# Reading a nanobody interface one substitution at a time

The target, an HTH cro/C1-type domain-containing protein from Bifidobacterium: MIKQTKLDEQSIAIADAVKAEAARVGVSGKRLAQDIGRDRNYIYERFRYEKPFDTNDLSIIAKSLGISLESLFQSATFGQQIHRAFAPTQVRAA

The starting nanobody: QVQLVESGGGLVQVGGSLRLSCVVSGSIDSLGLVGWYRQAPGKRREMVADILNLGSTDYAGSVKGRFTISRDNAKKTSYLQMNNVKPEDTGVYYCRLLQFGDYWGQGTQVTVSS

Folding the sequences together gives this model.
Amino acid sequence: MIKQTKLDEQSIAIADAVKAEAARVGVSGKRLAQDIGRDRNYIYERFRYEKPFDTNDLSIIAKSLGISLESLFQSATFGQQIHRAFAPTQVRAA
Amino acid sequence: QVQLVESGGGLVQVGGSLRLSCVVSGSIDSLGLVGWYRQAPGKRREMVADILNLGSTDYAGSVKGRFTISRDNAKKTSYLQMNNVKPEDTGVYYCRLLQFGDYWGQGTQVTVSS
Repeated sequence: MIKQTKLDEQSIAIADAVKAEAARVGVSGKRLAQDIGRDRNYIYERFRYEKPFDTNDLSIIAKSLGISLESLFQSATFGQQIHRAFAPTQVRAA
Repeated sequence: QVQLVESGGGLVQVGGSLRLSCVVSGSIDSLGLVGWYRQAPGKRREMVADILNLGSTDYAGSVKGRFTISRDNAKKTSYLQMNNVKPEDTGVYYCRLLQFGDYWGQGTQVTVSS
């Protein structure tokens, strides 16, 4: 599947939060997949915004990284606020 | 506050075994990535092994098959089992926790003698 790239804005923000939190601890998508018992392609499809993480995914990812699910959602919310703050002339495309 | 304390270092003969422990204490509910690093005199600190919260591990090529990292989450403790040790395993071994901060222990000396 080459390009089913449009998730909604919240799902993109959540995928970005997972990327950011994994990167913070130096954990690749491959290592994350191994730890949560998934094929690495499962993780990279989500990192490429091709499919959303579901709530079970987010729960076990947070556990793998040693953070709370709440912290993960706060990371997603903060990421959205930062993007909005630093895009002064940008109107978000529909 | 998070504190890491290594123990179990000492003198070990070539081909022998040694088990290191790293106890994590302080206000932390669960551990994320725990790693073991080592530094020989005149060399840079290098990764030896690390382990994620659900059990996946990674090893430096030089120790693969000889060393085993493990963790006991209930005790907030990581272990490094060192088997078939070699002179090049000599150094100070450091425990590292990478989570919402980058925390290191003070290190424990391992000396491999012939």

The site combined helical target residues, including Val25, Arg31, Asp35, Ile36, Ile60 and Ser64, with loop residues such as Val27 and Gly66. The nanobody's CDR2 lay against Arg31, Asp35 and their neighbours, with its Asp50 forming a salt bridge to Arg31, while CDR3 reached Val25 and Gly66. Numbering runs sequentially along each chain, without an antibody scheme.

All structures and outcomes here were computed, not measured. Each design was compared with the reference, the best sequence up to that point.

## S30G

We began in CDR1, where Ser30 only grazed the target's Gly66. Glycine left predicted binding essentially unchanged, and the reference stayed. Gly30 made no lasting contact, so the serine had probably contributed little.

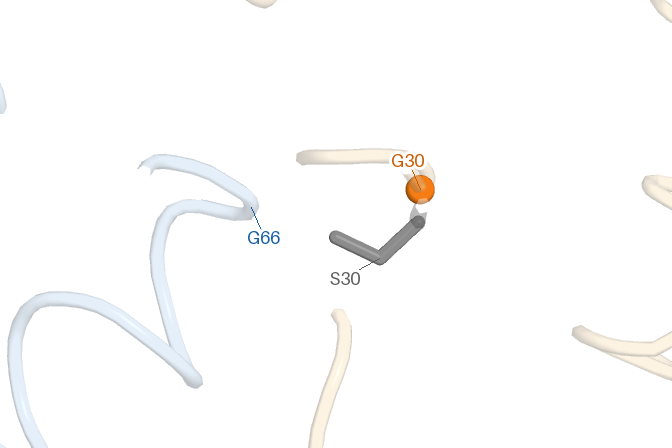
S30G beside target Gly66, with the old side chain in gray, the new in orange and the target in blue. Dashes in these pictures mark polar contacts in a single prediction; the text goes by what most predictions agree on, which may be fewer bonds.

## F100R

In CDR3, Phe100, which had no persistent contact with the target, became arginine. This was predicted to boost binding, and the design became the reference. Arg100 formed a salt bridge with the target's Glu21. It also came near the positive Arg24, but the new attraction apparently outweighed that repulsion.

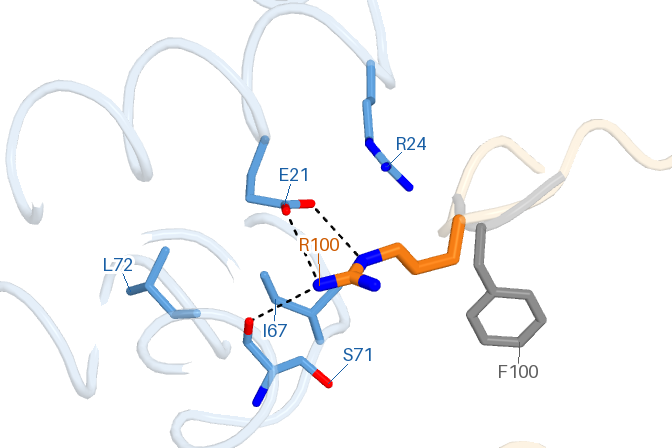
F100R with target Glu21, Arg24, Ile67, Ser71 and Leu72.

## L98R

Nearby, Leu98 rested against the target's Val25. With arginine there, the design outperformed the reference in silico and replaced it. Arg98 kept the Val25 contact and added a hydrogen bond to that residue's backbone, although the binder's Asn53 lost its packing against Lys63. Arginine likely suited this spot because its hydrocarbon stem can pack while its tip donates hydrogen bonds.

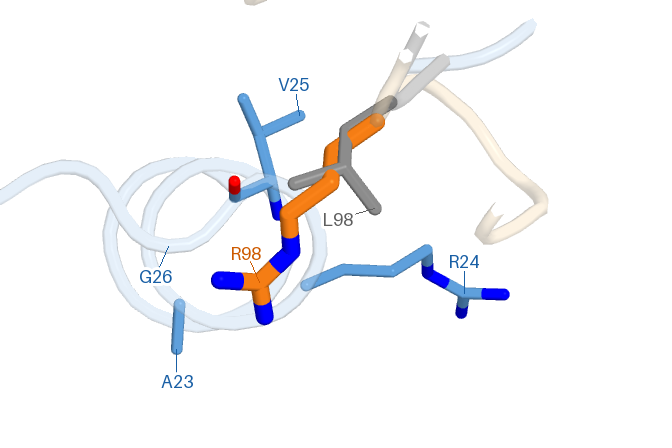
L98R with target Ala23, Arg24, Val25 and Gly26.

## Q99Y

Between those arginines, Gln99 touched the target's Gly66 and hydrogen-bonded to its backbone. Substituting tyrosine was expected to hurt, so glutamine stayed. The ring still met Gly66, but the hydrogen bond was gone, suggesting that the flexible amide offered something bulk could not replace.

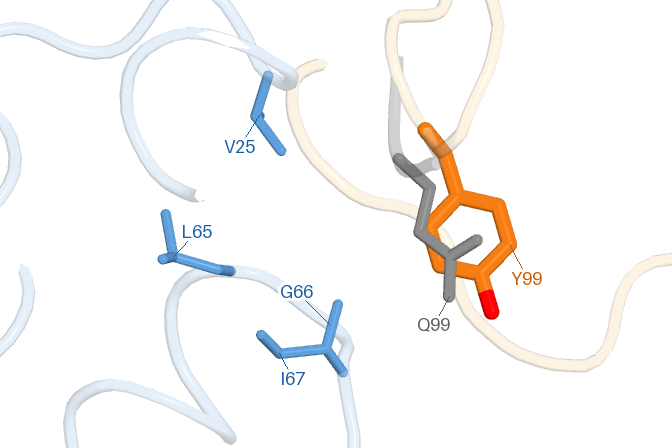
Q99Y with target Val25, Leu65, Gly66 and Ile67.

## L54I

Now to CDR2. Leu54 nestled among the target's Asp35, Ile36, Ile60, Lys63 and Ser64, and its backbone bonded to Asp35. Its isomer isoleucine was predicted to diminish binding sharply and was dropped. No reliable bound arrangement emerged, so contacts could not explain the result. Isoleucine branches closer to the backbone, which may have spoiled a shape-specific fit.

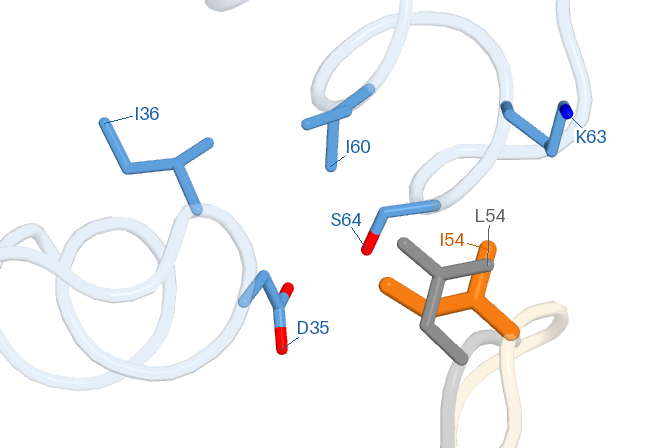
L54I with target Asp35, Ile36, Ile60, Lys63 and Ser64.

## I51Y

Ile51, also in CDR2, merely brushed the target's Arg31. The tyrosine design underperformed badly in silico and could not be placed on the target with any certainty. This position often points into a nanobody's own core, so a large ring may have disturbed the loop's support. Isoleucine remained.

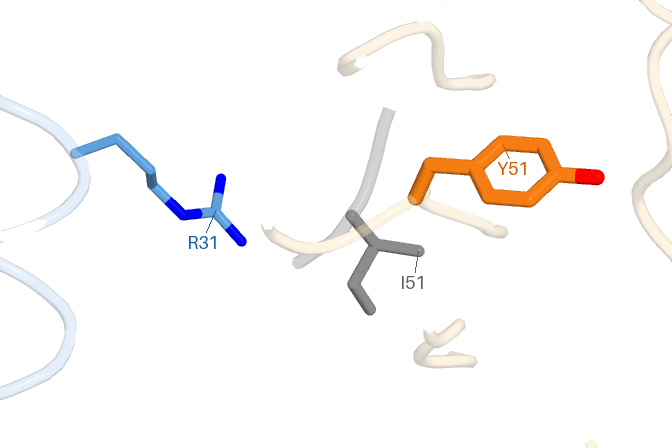
I51Y with target Arg31.

## L52F

Its neighbour Leu52 lay against the target's Val27 and Asp35. Phenylalanine here was expected to hurt greatly, and the reference stood. The complex was too uncertain to read, though a rigid ring may simply not have fitted where leucine did.

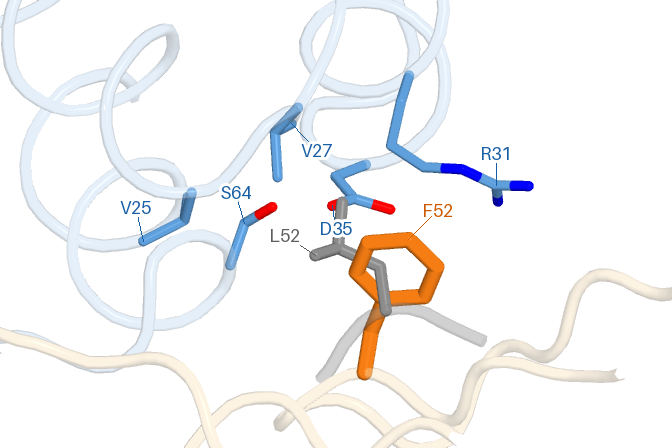
L52F with target Val25, Val27, Arg31, Asp35 and Ser64.

## S56R

Ser56 in CDR2 hydrogen-bonded to the target's Arg31 and Asp35 through both backbone and side chain, and touched Gln34. Exchanging it for arginine was predicted to diminish binding steeply, so serine stayed. Arg56 kept the backbone bond to Asp35 and gained one to Gln34's backbone, while Asn53 regained Lys63. However, the bonds to Arg31 and the side-chain bond to Asp35 disappeared. A long, positive side chain was probably a poor replacement for a compact hydroxyl beside Arg31.

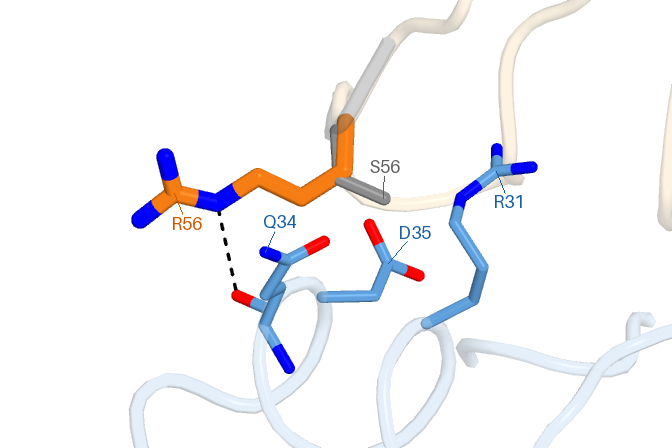
S56R with target Arg31, Gln34 and Asp35.

## L52N

Here Leu52, the partner of target Val27 and Asp35, became asparagine, similar in size but polar. The design fell far short of the reference in silico and was set aside. It yielded no trustworthy complex, but the outcome hinted that hydrophobic character mattered as well as size.

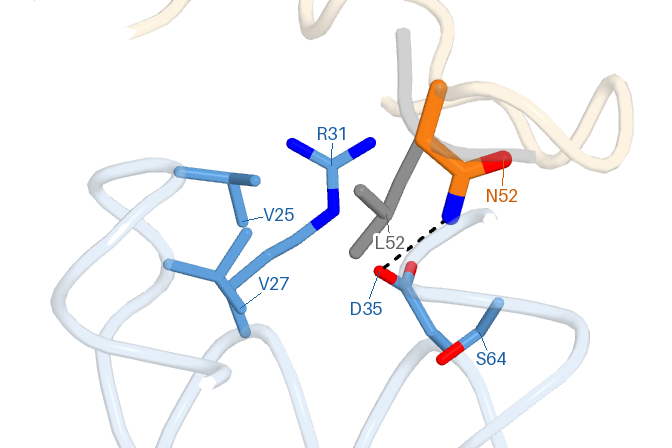
L52N with target Val25, Val27, Arg31, Asp35 and Ser64.

## L52S

Serine then took the place of the same leucine against Val27 and Asp35. This was expected to hurt severely, and leucine was retained. Ser52 touched Arg31 and hydrogen-bonded to Asp35 but left Val27. Despite new contacts elsewhere, the binder's Leu54 and Gly55 lost their backbone bonds to Asp35, and Leu54 lost Ile36. Leu52 thus seemed to seat the whole loop, a job neither the ring nor the polar residues could do.

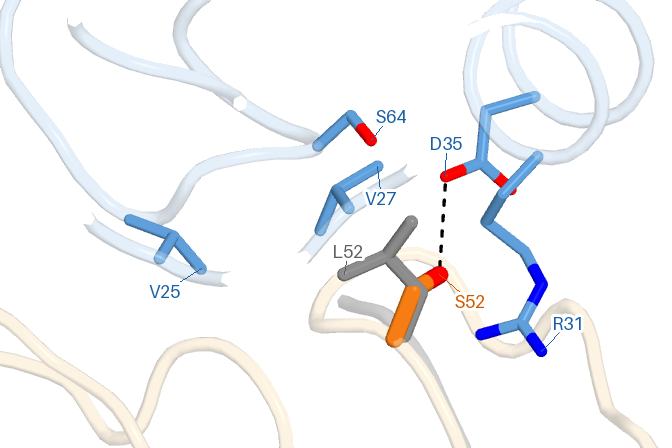
L52S with target Val25, Val27, Arg31, Asp35 and Ser64.

## G32L

Back in CDR1, Gly32 skimmed the target's Ser64, Leu65 and Gly66. With leucine there, the design underperformed in silico and was not kept. Leu32 met Val25 and Leu65, and the binder's Asp58 reached Arg31. Yet Arg98 and Gln99 lost their hydrogen bonds to the target backbone, and Leu54 lost Ile36. The added bulk plausibly pushed the other loops out of position.

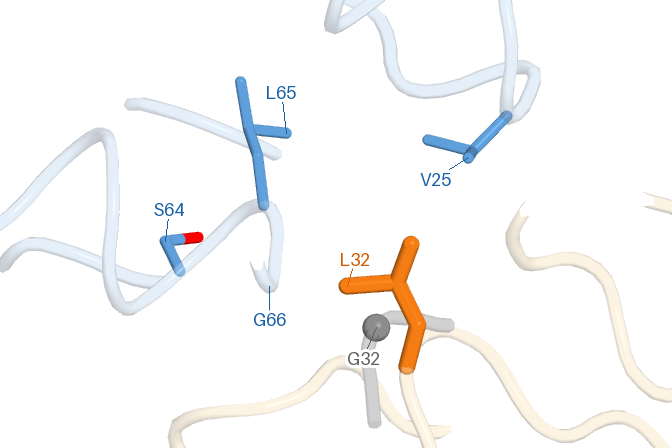
G32L with target Val25, Ser64, Leu65 and Gly66.

## N53G

Asn53 in CDR2 touched the target's Ser64 and hydrogen-bonded to the backbone of Lys63. Reducing it to glycine was predicted to boost binding, giving a new reference. Gly53 made a backbone-to-backbone hydrogen bond with Ser64, and Leu52 now reached Ser64 too. Glycine's small size and flexibility likely let the loop settle closer.

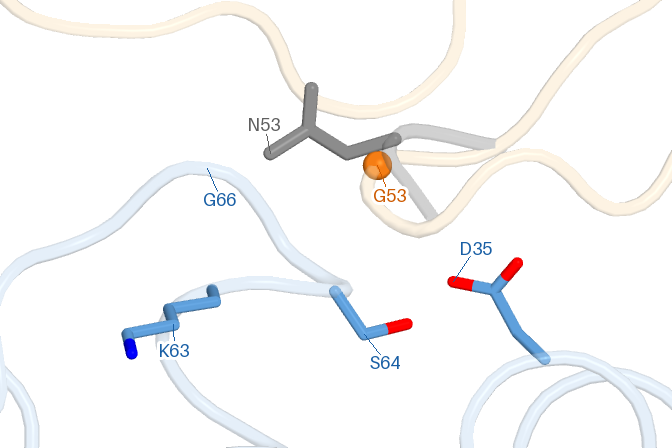
N53G with target Asp35, Lys63, Ser64 and Gly66.

## L52S alongside Gly53

In this reference, Leu52 contacted the target's Val27, Arg31, Asp35 and Ser64. Substituting serine was predicted to diminish binding drastically, and leucine stayed. Ser52 offered only a hydrogen bond to Asp35. The binder's Leu33 gained Gly26 and Val27, but Leu54 and Gly55 again lost their bonds to Asp35, and Leu54 its contact with Ile36. The loop apparently still depended on Leu52.

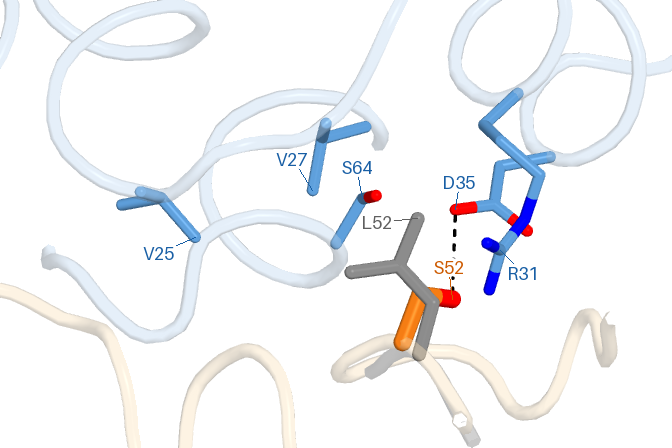
L52S in the Gly53 background, with target Val25, Val27, Arg31, Asp35 and Ser64.

## L54F

Leu54, now against the target's Asp35, Ile36, Ile60 and Ser64, became phenylalanine. This was expected to hurt, though less than isoleucine had, and it was not adopted. Phe54 preserved the backbone bond to Asp35 but traded Ile36 for Lys63, while Leu52 lost Arg31 and Ser64. Both replacements were hydrophobic, so leucine's shape was probably what counted.

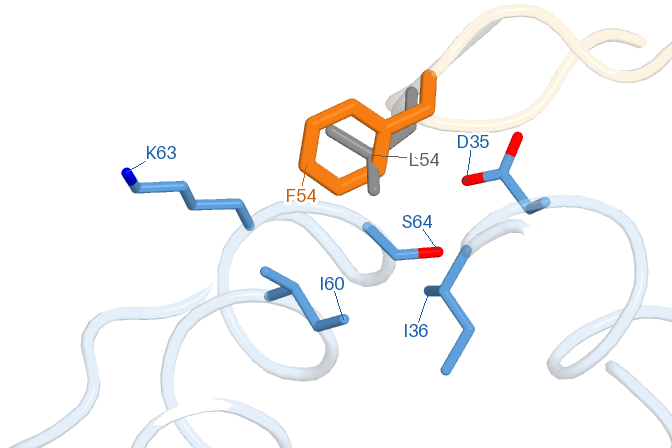
L54F with target Asp35, Ile36, Ile60, Lys63 and Ser64.

## L33A

In CDR1, Leu33 leaned on the target's Val25. Trimmed to alanine, the design underperformed in silico, leaving the reference intact. Ala33 made no stable contact. Arg100 gained a hydrogen bond to Ser71 but lost its Glu21 salt bridge, Ser56 lost a bond to Arg31, and Leu52 lost Ser64. Leu33 may therefore have steadied contacts well beyond its own.

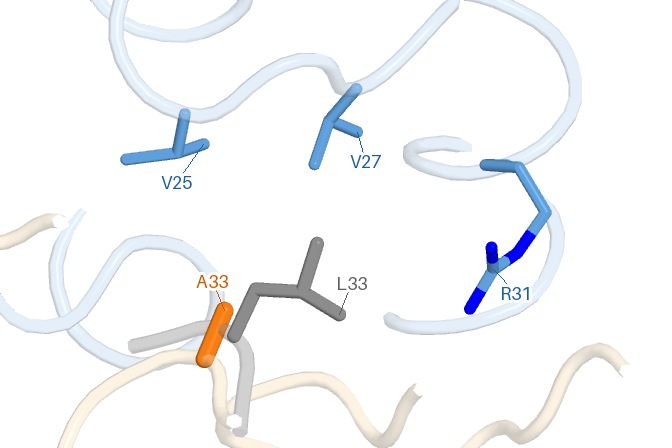
L33A with target Val25, Val27 and Arg31.

## L31Y

The binder's Leu31, also in CDR1, had only glancing contact with the target's Lys63 and Gly66. Tyrosine was expected neither to help nor to hurt, and leucine stayed. Tyr31 made a backbone-to-backbone bond with Gly66 while Leu52 lost Ser64, changes that may have cancelled out.

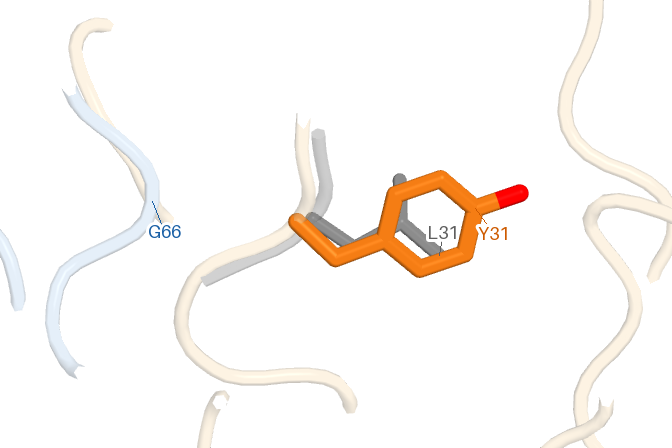
L31Y with target Gly66.

## F100R, L98R and N53G together

The best design carried these three substitutions. It far outperformed the starting nanobody in silico, and its interface was predicted with confidence.

Its sequence: QVQLVESGGGLVQVGGSLRLSCVVSGSIDSLGLVGWYRQAPGKRREMVADILGLGSTDYAGSVKGRFTISRDNAKKTSYLQMNNVKPEDTGVYYCRLRQRGDYWGQGTQVTVSS

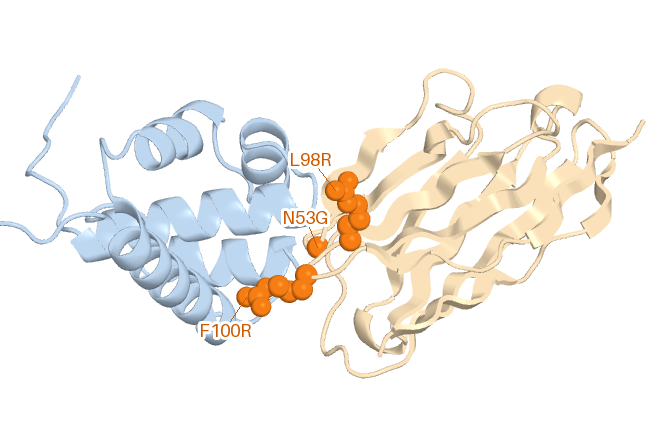
The whole final complex, with the target in pale blue, the binder in pale orange and the side chains that differ from the start as orange spheres.

So what did this target want? The predictions favored a close-fitting CDR2. Leucine suited binder position 52, against target Val27, and position 54, against Ile36 and Ile60. Glycine at 53 met the backbone of Ser64. The backbones of Leu54 and Gly55 and the small, polar Ser56 engaged the target's Asp35, while Asp50 and Ser56 held Arg31.

Beyond CDR2, the predictions favored Leu33 and Arg98 against target Val25, Gln99 bonding to the backbone of Gly66, and Arg100 pairing with Glu21. Binder positions 30 and 31 tolerated the substitutions tried. They argued against bulk at binder positions 32, 51, 56 and 99, against shrinking Leu33, and against replacing Leu52 or Leu54, even with another hydrophobic residue.